The binder covers a patch of a dipteran thioredoxin around its redox-active cysteine pair, where an exposed tryptophan and neighboring loops form a partly nonpolar surface bordered by acidic side chains. Every structure and outcome here is computed, and none comes from a binding experiment.

Target sequence: MVYQVKDKADLDGQLTKAAGKLVVLDFFATWCGPCKMISPKLVELSAQYPDSVVILKIDVDDCEDIAMEYNISSMPTFVFLKNGDKIQEFAGANATRLEDVIKANI

Starting binder, a 91-residue helical miniprotein: SDAAFFASPRNVRKLLFSLKLHINMLEMLLDNPEQDKQITEFYVEQIDIHLGIISRALKYESVSPESKEKFREARRRLRALRARNVARLAQ

Modelled complex:
Amino acid sequence: MVYQVKDKADLDGQLTKAAGKLVVLDFFATWCGPCKMISPKLVELSAQYPDSVVILKIDVDDCEDIAMEYNISSMPTFVFLKNGDKIQEFAGANATRLEDVIKANI
Amino acid sequence: SDAAFFASPRNVRKLLFSLKLHINMLEMLLDNPEQDKQITEFYVEQIDIHLGIISRALKYESVSPESKEKFREARRRLRALRARNVARLAQ
């Protein structure tokens, strides 16, 4: 599943729904070329692991509070959560690394 | 409204965070000498959009002197980045 988060309360609800699954937060901006280029890979990976992975997209311009909470300094940034705990984070549109981290944590 | 937005210290802090994030990304994206000219033009347009936002923020007395200095630093970074890339486009 790939879902675009609307606000902090929505994020909290989505994290509760995703208990037991790997959650990937994808911090992006609409004009960010690398963010757009990696987006199809996120859809592909979500479809490959539909019962194990939830991908939550966070537009940093709509959800500045969330981006500030996670101290985002570049885009795209991927934050990996399991049961509310951050297990890994990296920046950059590295599709191989994204897939490797997902596979290692499902 | 702009006046209401810039009267909120929280909104100003959020805008400054967003500006810093976008400037970091623009600097990284425009640090590619092999960048396509049309893509470079698109990113220069993004610089101009952000410079406009800064110009509006600097007009409001409700924005603290401390925050205005942060907006001016963001403006300096964007102007330097713009100048380098506009000169490259002219070649």
């Amino acid at each position: 599943m790939v879902y675009q988060v609307k606000d902090k309360a929505d994020l909290d609800g989505q994290l509760t729904k995703a208990a037991g699954k790997l959650v990937v937060l994808d911090f992006f901006a609409t004009w960010c070329g690398p963010c757009k280029m990696i987006s199809p890979k996120l859809v592909e990976l979500s479809a490959q692991y539909p019962d194990s992975v939830v991908i939550l997209k966070i537009d940093v311009d709509d959800c500045e509070d969330i981006a500030m909470e996670y101290n985002i300094s570049s885009m795209p940034t991927f934050v990996f959560l399991k049961n509310g705990d951050k297990i890994q984070e990296f920046a950059g549109a590295n599709a191989t690394r994204l897939e490797d981290v997902i596979k290692a944590n499902i | 409204s702009d006046a209401a937005f810039f009267a909120s210290p929280r909104n100003v802090r959020k805008l400054l965070f967003s500006l810093k994030l976008h400037i970091n990304m623009l600097e990284m994206l425009l640090d590619n000498p092999e960048q396509d000219k049309q893509i470079t033009e698109f990113y220069v347009e993004q610089i101009d959009i952000h410079l406009g936002i800064i110009s509006r923020a600097l007009k409001y007395e409700s924005v603290s002197p401390e925050s205005k200095e942060k907006f001016r630093e963001a403006r300096r970074r964007l102007r330097a980045l713009r100048a380098r890339n506009v000169a490259r486009l002219a070649q």

The binder's second helix makes most of the starting contacts. Its Lys14 and Phe17 lie against the target helix bearing Glu64, Ala67 and Met68, while its Leu21 and Met25 reach the loops around target Met75. Binder His22 and Leu26, along with Phe42, Gln46 and His50 from the third helix, gather around target Trp31. Each trial edits the binder and is compared with the reference, meaning the best design so far.

Trial 1 makes the edit H50Y, which the calculation disfavors. Binder His50 rests against target Trp31 in the reference, but the tyrosine variant cannot be placed reliably on the target. The longer ring may fit poorly beside the tryptophan, though there are no dependable new contacts to check that against. The starting design remains the reference.

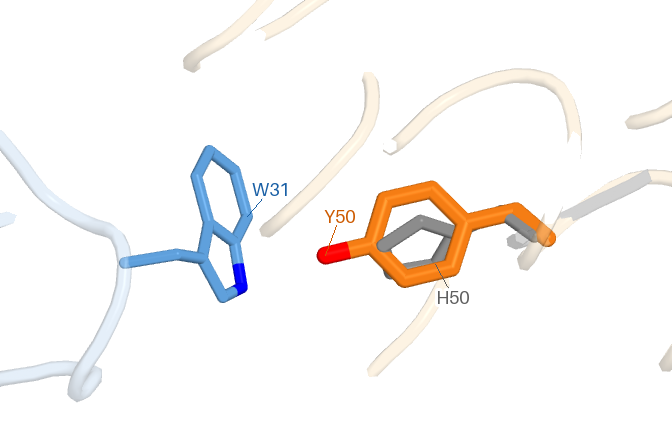
H50Y near target Trp31, overlaid on the earlier pose, with the old side chain gray, the new one orange and target residues blue. Each close-up shows one of several predicted models, with close polar atoms joined by dashes; the text counts only contacts that most of the models share.

Trial 2 combines L26W and H50W, and the pair is predicted to weaken binding. Both original side chains touch target Trp31, from the binder's second and third helices respectively. With tryptophans in their place, the binding arrangement becomes uncertain. Crowding is plausible, but neither edit can be blamed individually, and both are dropped.

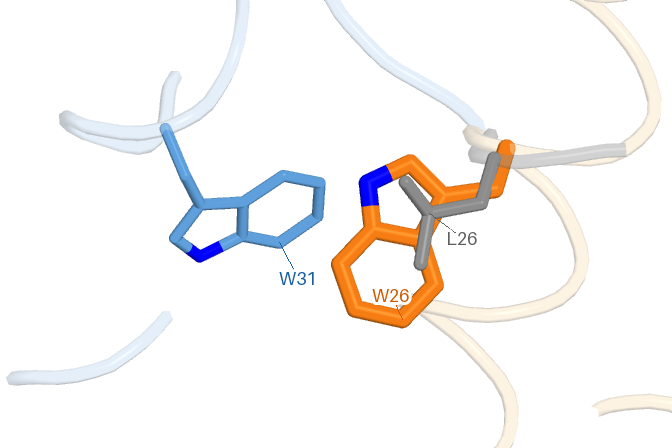
L26W beside target Trp31.

With N85F in trial 3, the modelled interface improves. The position is in the binder's fourth helix, and neither side chain makes a lasting target contact. Elsewhere, binder Leu21 trades target Ser74 for Trp31, Leu26 leaves Trp31, and His22 loses its hydrogen bond to target Asp61. These shifts do not clearly explain the gain, which may be indirect. N85F enters the reference.

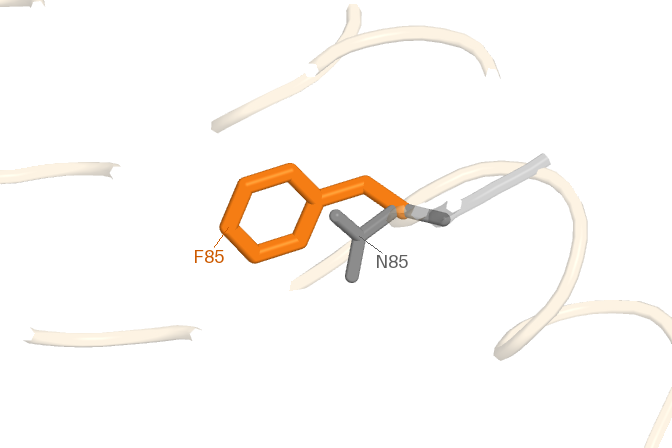
N85F, with the old binder overlaid on the new pose and no target residue near enough to show.

Trial 4 introduces I39A and is superior by the score. In the binder's third helix, Ile39 leans on target Met37, whereas the much smaller alanine has no persistent partner. Removing a branched side chain might let the surrounding surfaces settle, or alanine might simply suit the helix better. Either way, that contact appears dispensable, and I39A is kept.

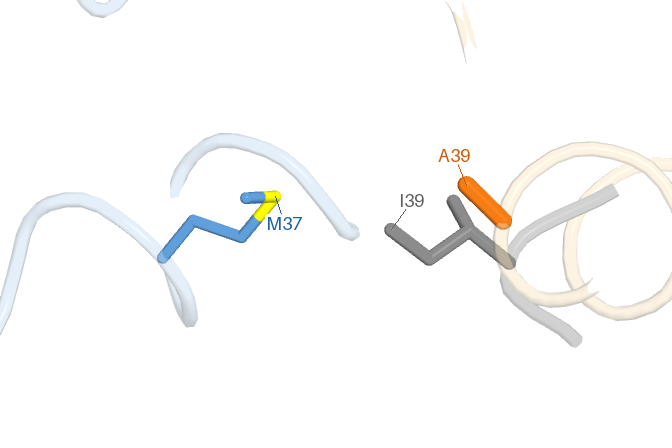
I39A and target Met37.

F17L, in trial 5, leaves the prediction essentially unchanged. Binder Phe17 spreads across target Glu64, Ala67 and Met68, while leucine reaches only Glu64. Nearby binder Lys14 also loses a salt bridge to Glu64. The calculation evidently tolerates a smaller nonpolar residue against this target helix, but with nothing gained, the reference keeps phenylalanine.

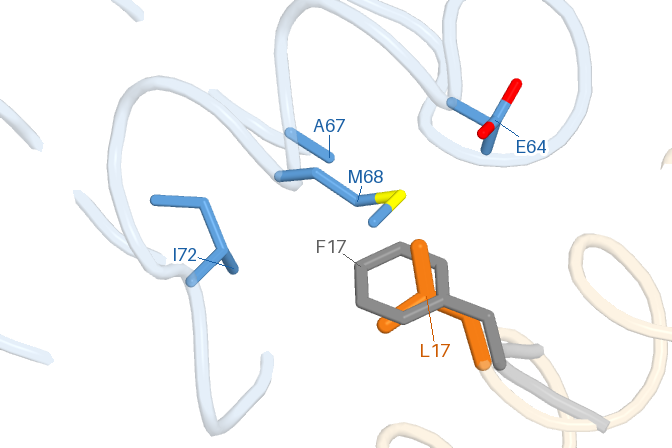
F17L among target Glu64, Ala67, Met68 and Ile72.

Trial 6 pairs S18R with D36S, a combination predicted to strengthen binding. Binder Ser18 hydrogen-bonds to target Trp31 and Asp61. Arginine instead lies against the tryptophan and forms a salt bridge with the aspartate, a natural match for a long side chain with a flat, positive tip. A backbone hydrogen bond also appears between binder Met25 and target Ser74. Binder position 36, in a loop, has no regular target contact before or after. This trial cannot divide the credit, and both edits are carried forward.

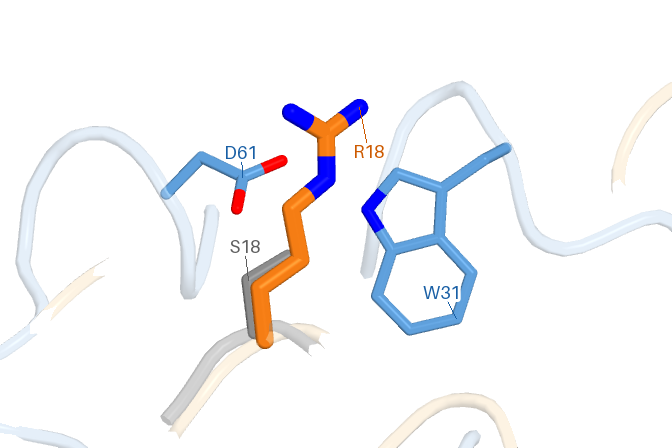
S18R with target Trp31 and Asp61.

In trial 7, L21Q is strongly disfavored by the calculation. Binder Leu21 sits at the center of the interface, against target Trp31, Val60, Ile72, Ser73 and Met75. The glutamine variant yields no trustworthy placement. A likely reason is that a polar amide is costly to bury in such greasy surroundings. Leucine stays.

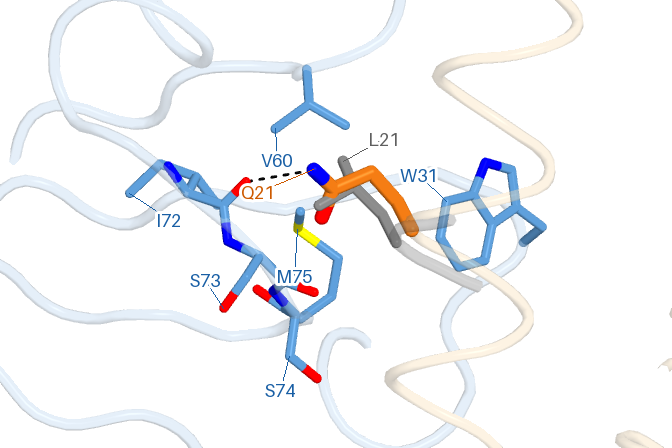
L21Q amid target Trp31, Val60, Ile72, Ser73, Ser74 and Met75.

Trial 8 tests H22L, and the modelled interface deteriorates. Leucine touches target Trp31 just as binder His22 does, but the surroundings loosen. Binder Met25 loses its hydrogen bond with target Ser74, binder Phe42 leaves target Gly33, and binder Gln46 leaves Trp31. The flat, polar histidine ring may seat the helices in a way that leucine cannot, and it is retained.

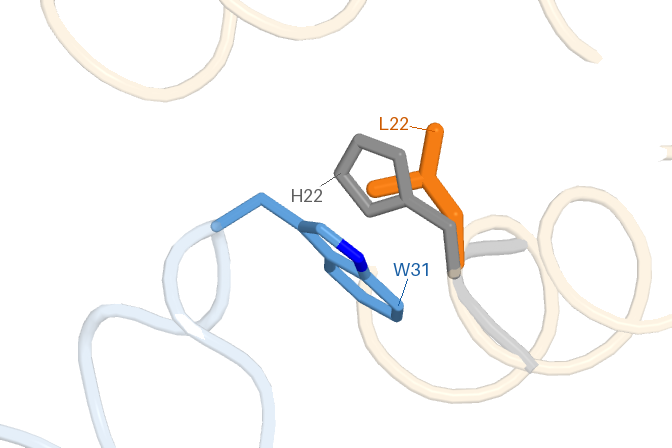
H22L against target Trp31.

K20Q and H22L together, in trial 9, are inferior by the score. Binder position 20 only grazes target Ser73 as either residue, and position 22 stays on target Trp31. Binder Tyr43 gains target Gly33 as Phe42 loses it, binder Met28 leaves target Ala91, and the Met25 hydrogen bond disappears again. The result resembles H22L alone, so K20Q offers no evident rescue. Neither is kept.

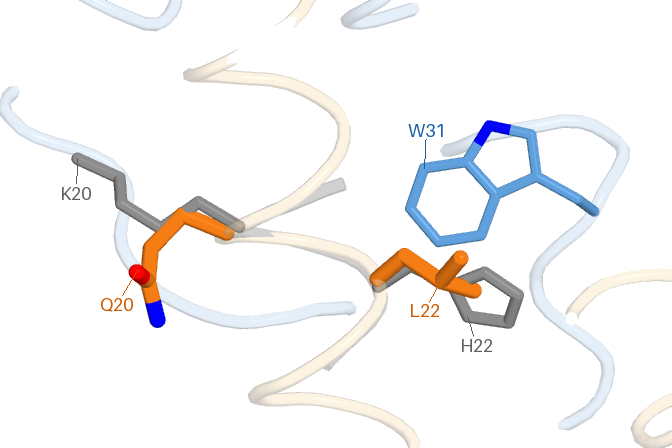
H22L and K20Q, with target Trp31 shown.

Trial 10 joins R18S to H22L and is predicted to weaken binding greatly. Serine hydrogen-bonds to target Asp61 but gives up the arginine's salt bridge and its contact with target Trp31, which binder Leu22 still touches. Binder Tyr43 picks up target Gly33, while binder Asn24 and Met25 lose contacts along target Ser73 and Ser74. The drop exceeds that of H22L alone, suggesting that Arg18 contributes. The reference is unchanged.

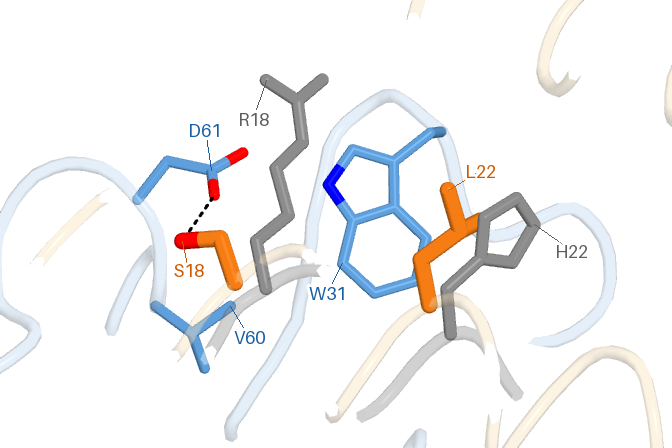
R18S and H22L near target Trp31, Val60 and Asp61.

With M25V in trial 11, the modelled interface deteriorates sharply. Binder Met25 reaches target Trp31, Cys32 and Met75. Valine keeps Trp31 and Met75 but loses the cysteine and the backbone hydrogen bond with target Ser74. Binder Met28 also leaves target Ala91, and new contacts, including a salt bridge from binder Arg18 to target Glu64, do not compensate. A short, branched side chain probably cannot fill the space that flexible methionine does, so Met25 stays.

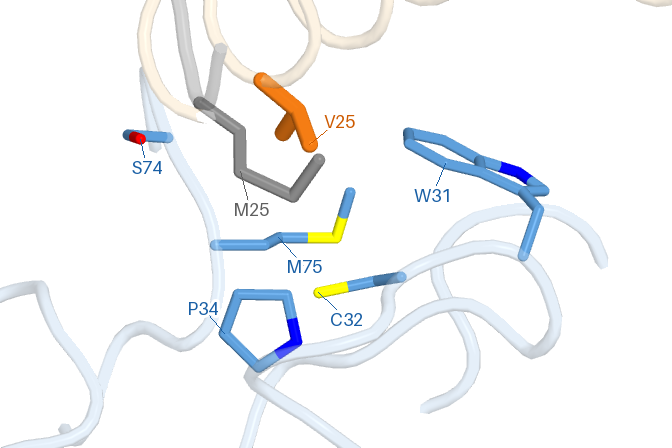
M25V among target Trp31, Cys32, Pro34, Ser74 and Met75.

Trial 12, Y43I, comes out about level by the score. Tyr43, in the binder's third helix, only brushes target Gly33 and Pro34, and isoleucine makes no consistent contact at all. Those glancing contacts seem to be worth little. The reference retains tyrosine.

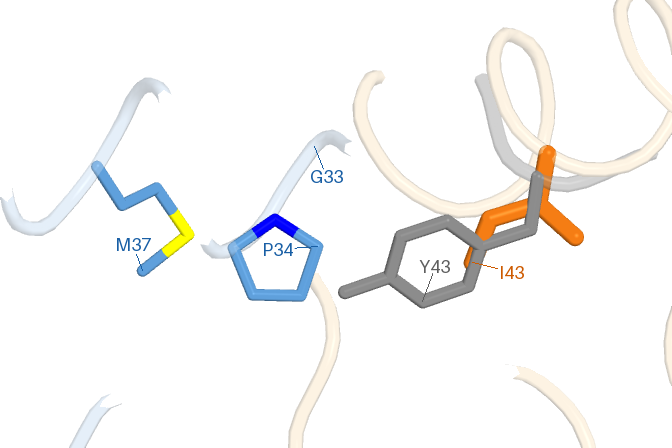
Y43I near target Gly33, Pro34 and Met37.

The calculation heavily disfavors Y43W in trial 13. Tryptophan turns the tyrosine's light touch into real packing against target Pro34, while binder Asn24 loses its packing against target Ser73. The larger ring may nudge the binder out of its preferred seat, although these small changes hardly account for the size of the loss. The edit is discarded.

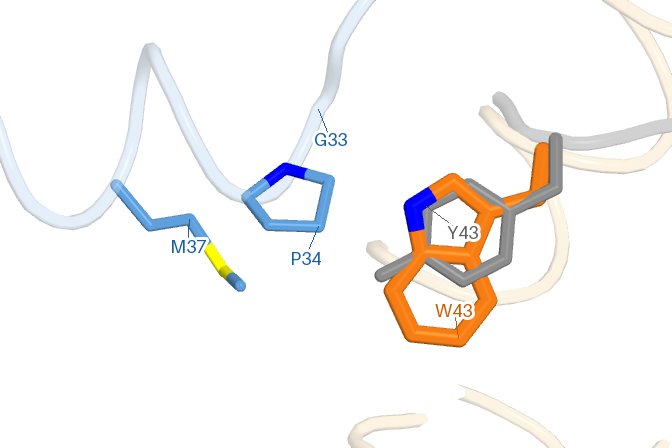
Y43W near target Gly33, Pro34 and Met37.

Trial 14 makes R18S and K20Q, and the variant is inferior by the score. Serine again offers only a hydrogen bond to target Asp61 in place of arginine's salt bridge and packing on target Trp31. Binder Gln20 loses the lysine's faint contact with target Ser73. Binder Phe42 gains target Lys36, but the Met25 hydrogen bond goes. Losing arginine is the likelier cause, though it is not isolated here, and both edits are dropped.

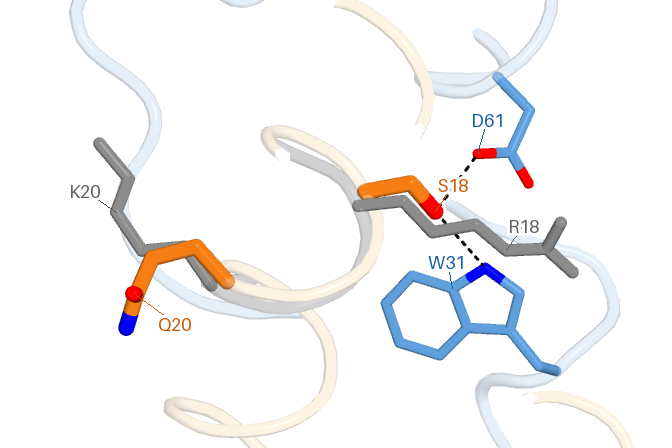
R18S and K20Q, shown with target Trp31 and Asp61.

K14L in trial 15 is predicted to weaken binding substantially. Binder Lys14 lies against target Glu64. Leucine keeps that contact and adds target Met68, while farther away binder His50 loses target Trp31. The extra nonpolar contact may be a poor trade for a positive charge beside an acidic part of the target. Lysine remains.

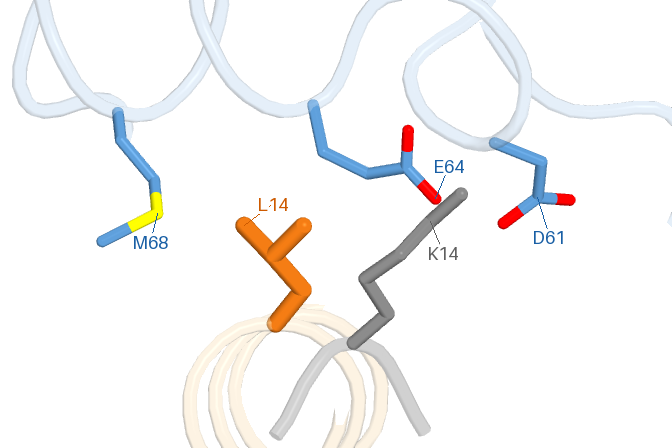
K14L with target Asp61, Glu64 and Met68.

Trial 16 brings R18L, which is disfavored by the calculation. Leucine settles against target Val60, abandoning both Trp31 and the salt bridge to Asp61. Binder Met25, Met28 and Phe42 also lose links to target Ser74, Ala91 and Gly33, respectively. This single edit supports a role for arginine itself, apparently one that nonpolar bulk cannot fill, so Arg18 stays.

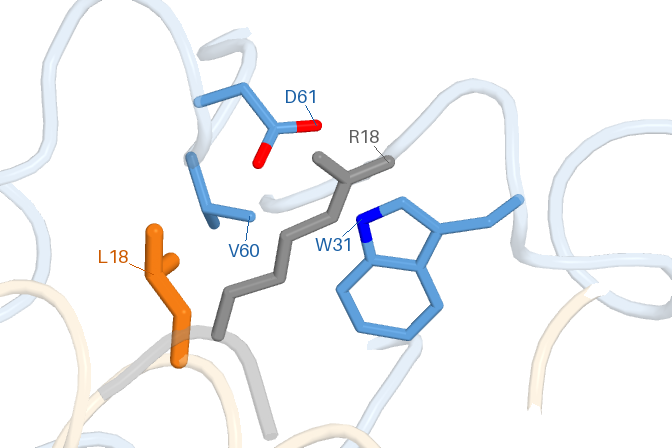
R18L near target Trp31, Val60 and Asp61.

In trial 17, R18K is far inferior by the score. Lysine preserves the charge and still touches target Asp61, but it leaves Trp31 and forms its salt bridge with target Glu64. The binder shifts, gaining contacts through its Lys14, His22 and Leu26 while its Asn24 and Met25 lose contacts along target Ser73 and Ser74. Charge alone seems insufficient: arginine's shape probably lets it engage Trp31 and Asp61 together. The edit is not adopted.

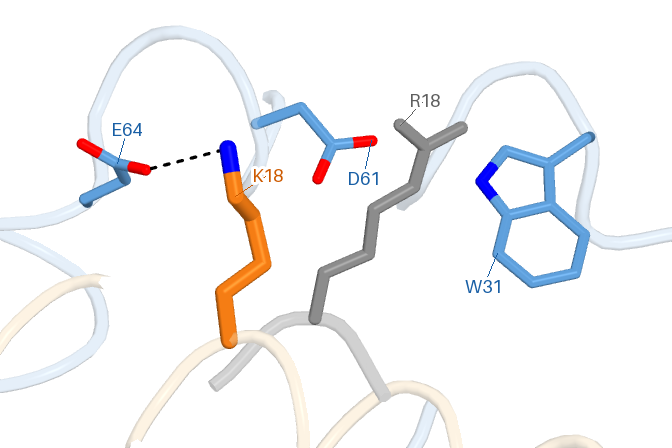
R18K with target Trp31, Asp61 and Glu64.

Trial 18 combines L21Q with Y43E, and the modelled interface deteriorates. Binder Gln21 keeps most of leucine's neighbors, loses target Val60, and hydrogen-bonds to the backbone of target Ile72 and Ser74. Binder Glu43 replaces tyrosine's glancing contacts with a hydrogen bond to the backbone of target Gly33, and binder Phe42 gains target Lys36. The loss is milder than with L21Q alone, so Glu43 may help in this setting. Still, the new polar contacts do not appear to repay the loss of leucine, and neither edit is kept.

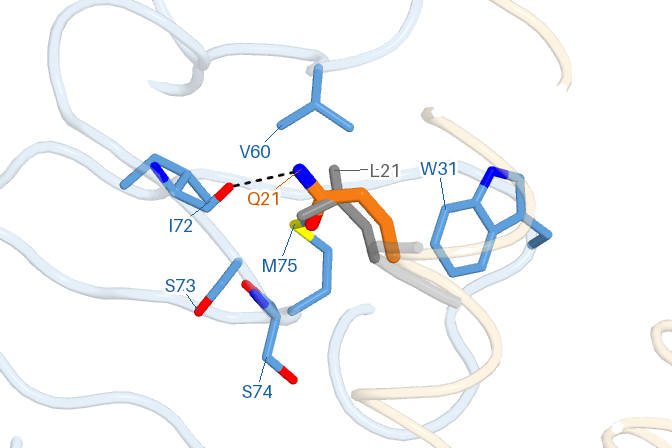
L21Q surrounded by target Trp31, Val60, Ile72, Ser73, Ser74 and Met75.

F17M and M25E, made together in trial 19, are predicted to weaken binding severely. In the reference, binder Phe17 covers target Glu64, Ala67 and Met68, and binder Met25 nestles against target Trp31, Cys32 and Met75. The variant has no dependable docked arrangement. Burying a carboxylate at position 25 is the more plausible culprit, since position 17 tolerates leucine, but the edits are not separated. Both are discarded.

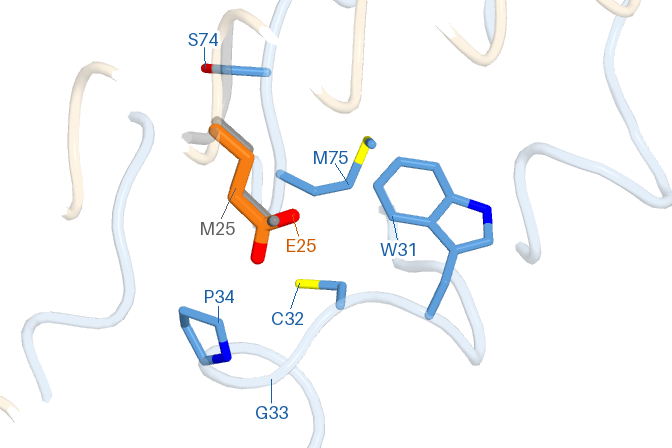
M25E beside target Trp31, Cys32, Gly33, Pro34, Ser74 and Met75.

The best design overall is the reference established in trial 6, carrying S18R, D36S, I39A and N85F. It is far superior to the start by the score, and its interface is predicted with confidence.

Final binder sequence: SDAAFFASPRNVRKLLFRLKLHINMLEMLLDNPEQSKQATEFYVEQIDIHLGIISRALKYESVSPESKEKFREARRRLRALRARFVARLAQ

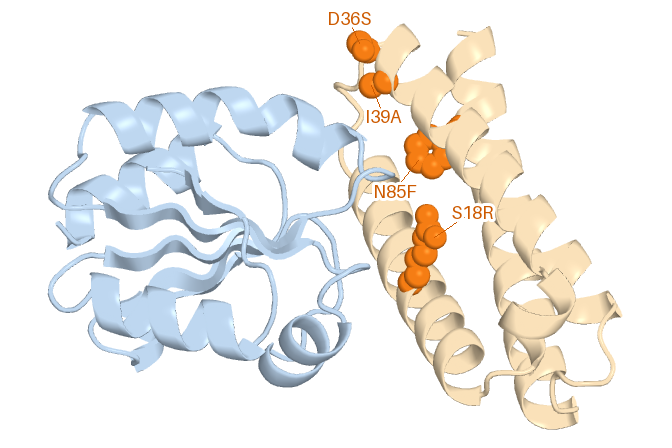
The final complex, with the target pale blue, the binder pale orange and side chains that differ from the start as orange spheres.

For this target, the predictions favor a helix with a nonpolar center. Binder position 21 suits leucine, against target Trp31, Val60, Ile72 and Met75, and position 25 suits a long, flexible methionine that reaches target Cys32. Toward the acidic side, they favor arginine at binder position 18, spanning target Trp31 and Asp61, and lysine at 14, beside target Glu64. Histidine is preferred to the replacements tried at binder positions 22 and 50, both on Trp31, while 17 accepts phenylalanine or leucine. Binder Asn24, Met28, Leu29, Phe42 and Gln46 complete the modelled interface but are untested. Away from the center, alanine at 39 and phenylalanine at 85 are favored without any steady target contact.

The predictions argue against a polar residue at binder position 21, a short branched one at 25, leucine at 14, and leucine or even lysine at 18. They also discourage larger aromatic rings at 43 and 50. Extra contacts often accompany a poorer result here, so the better guide is whether an edit preserves the fit around target Trp31 and along the loop from Ser73 to Met75.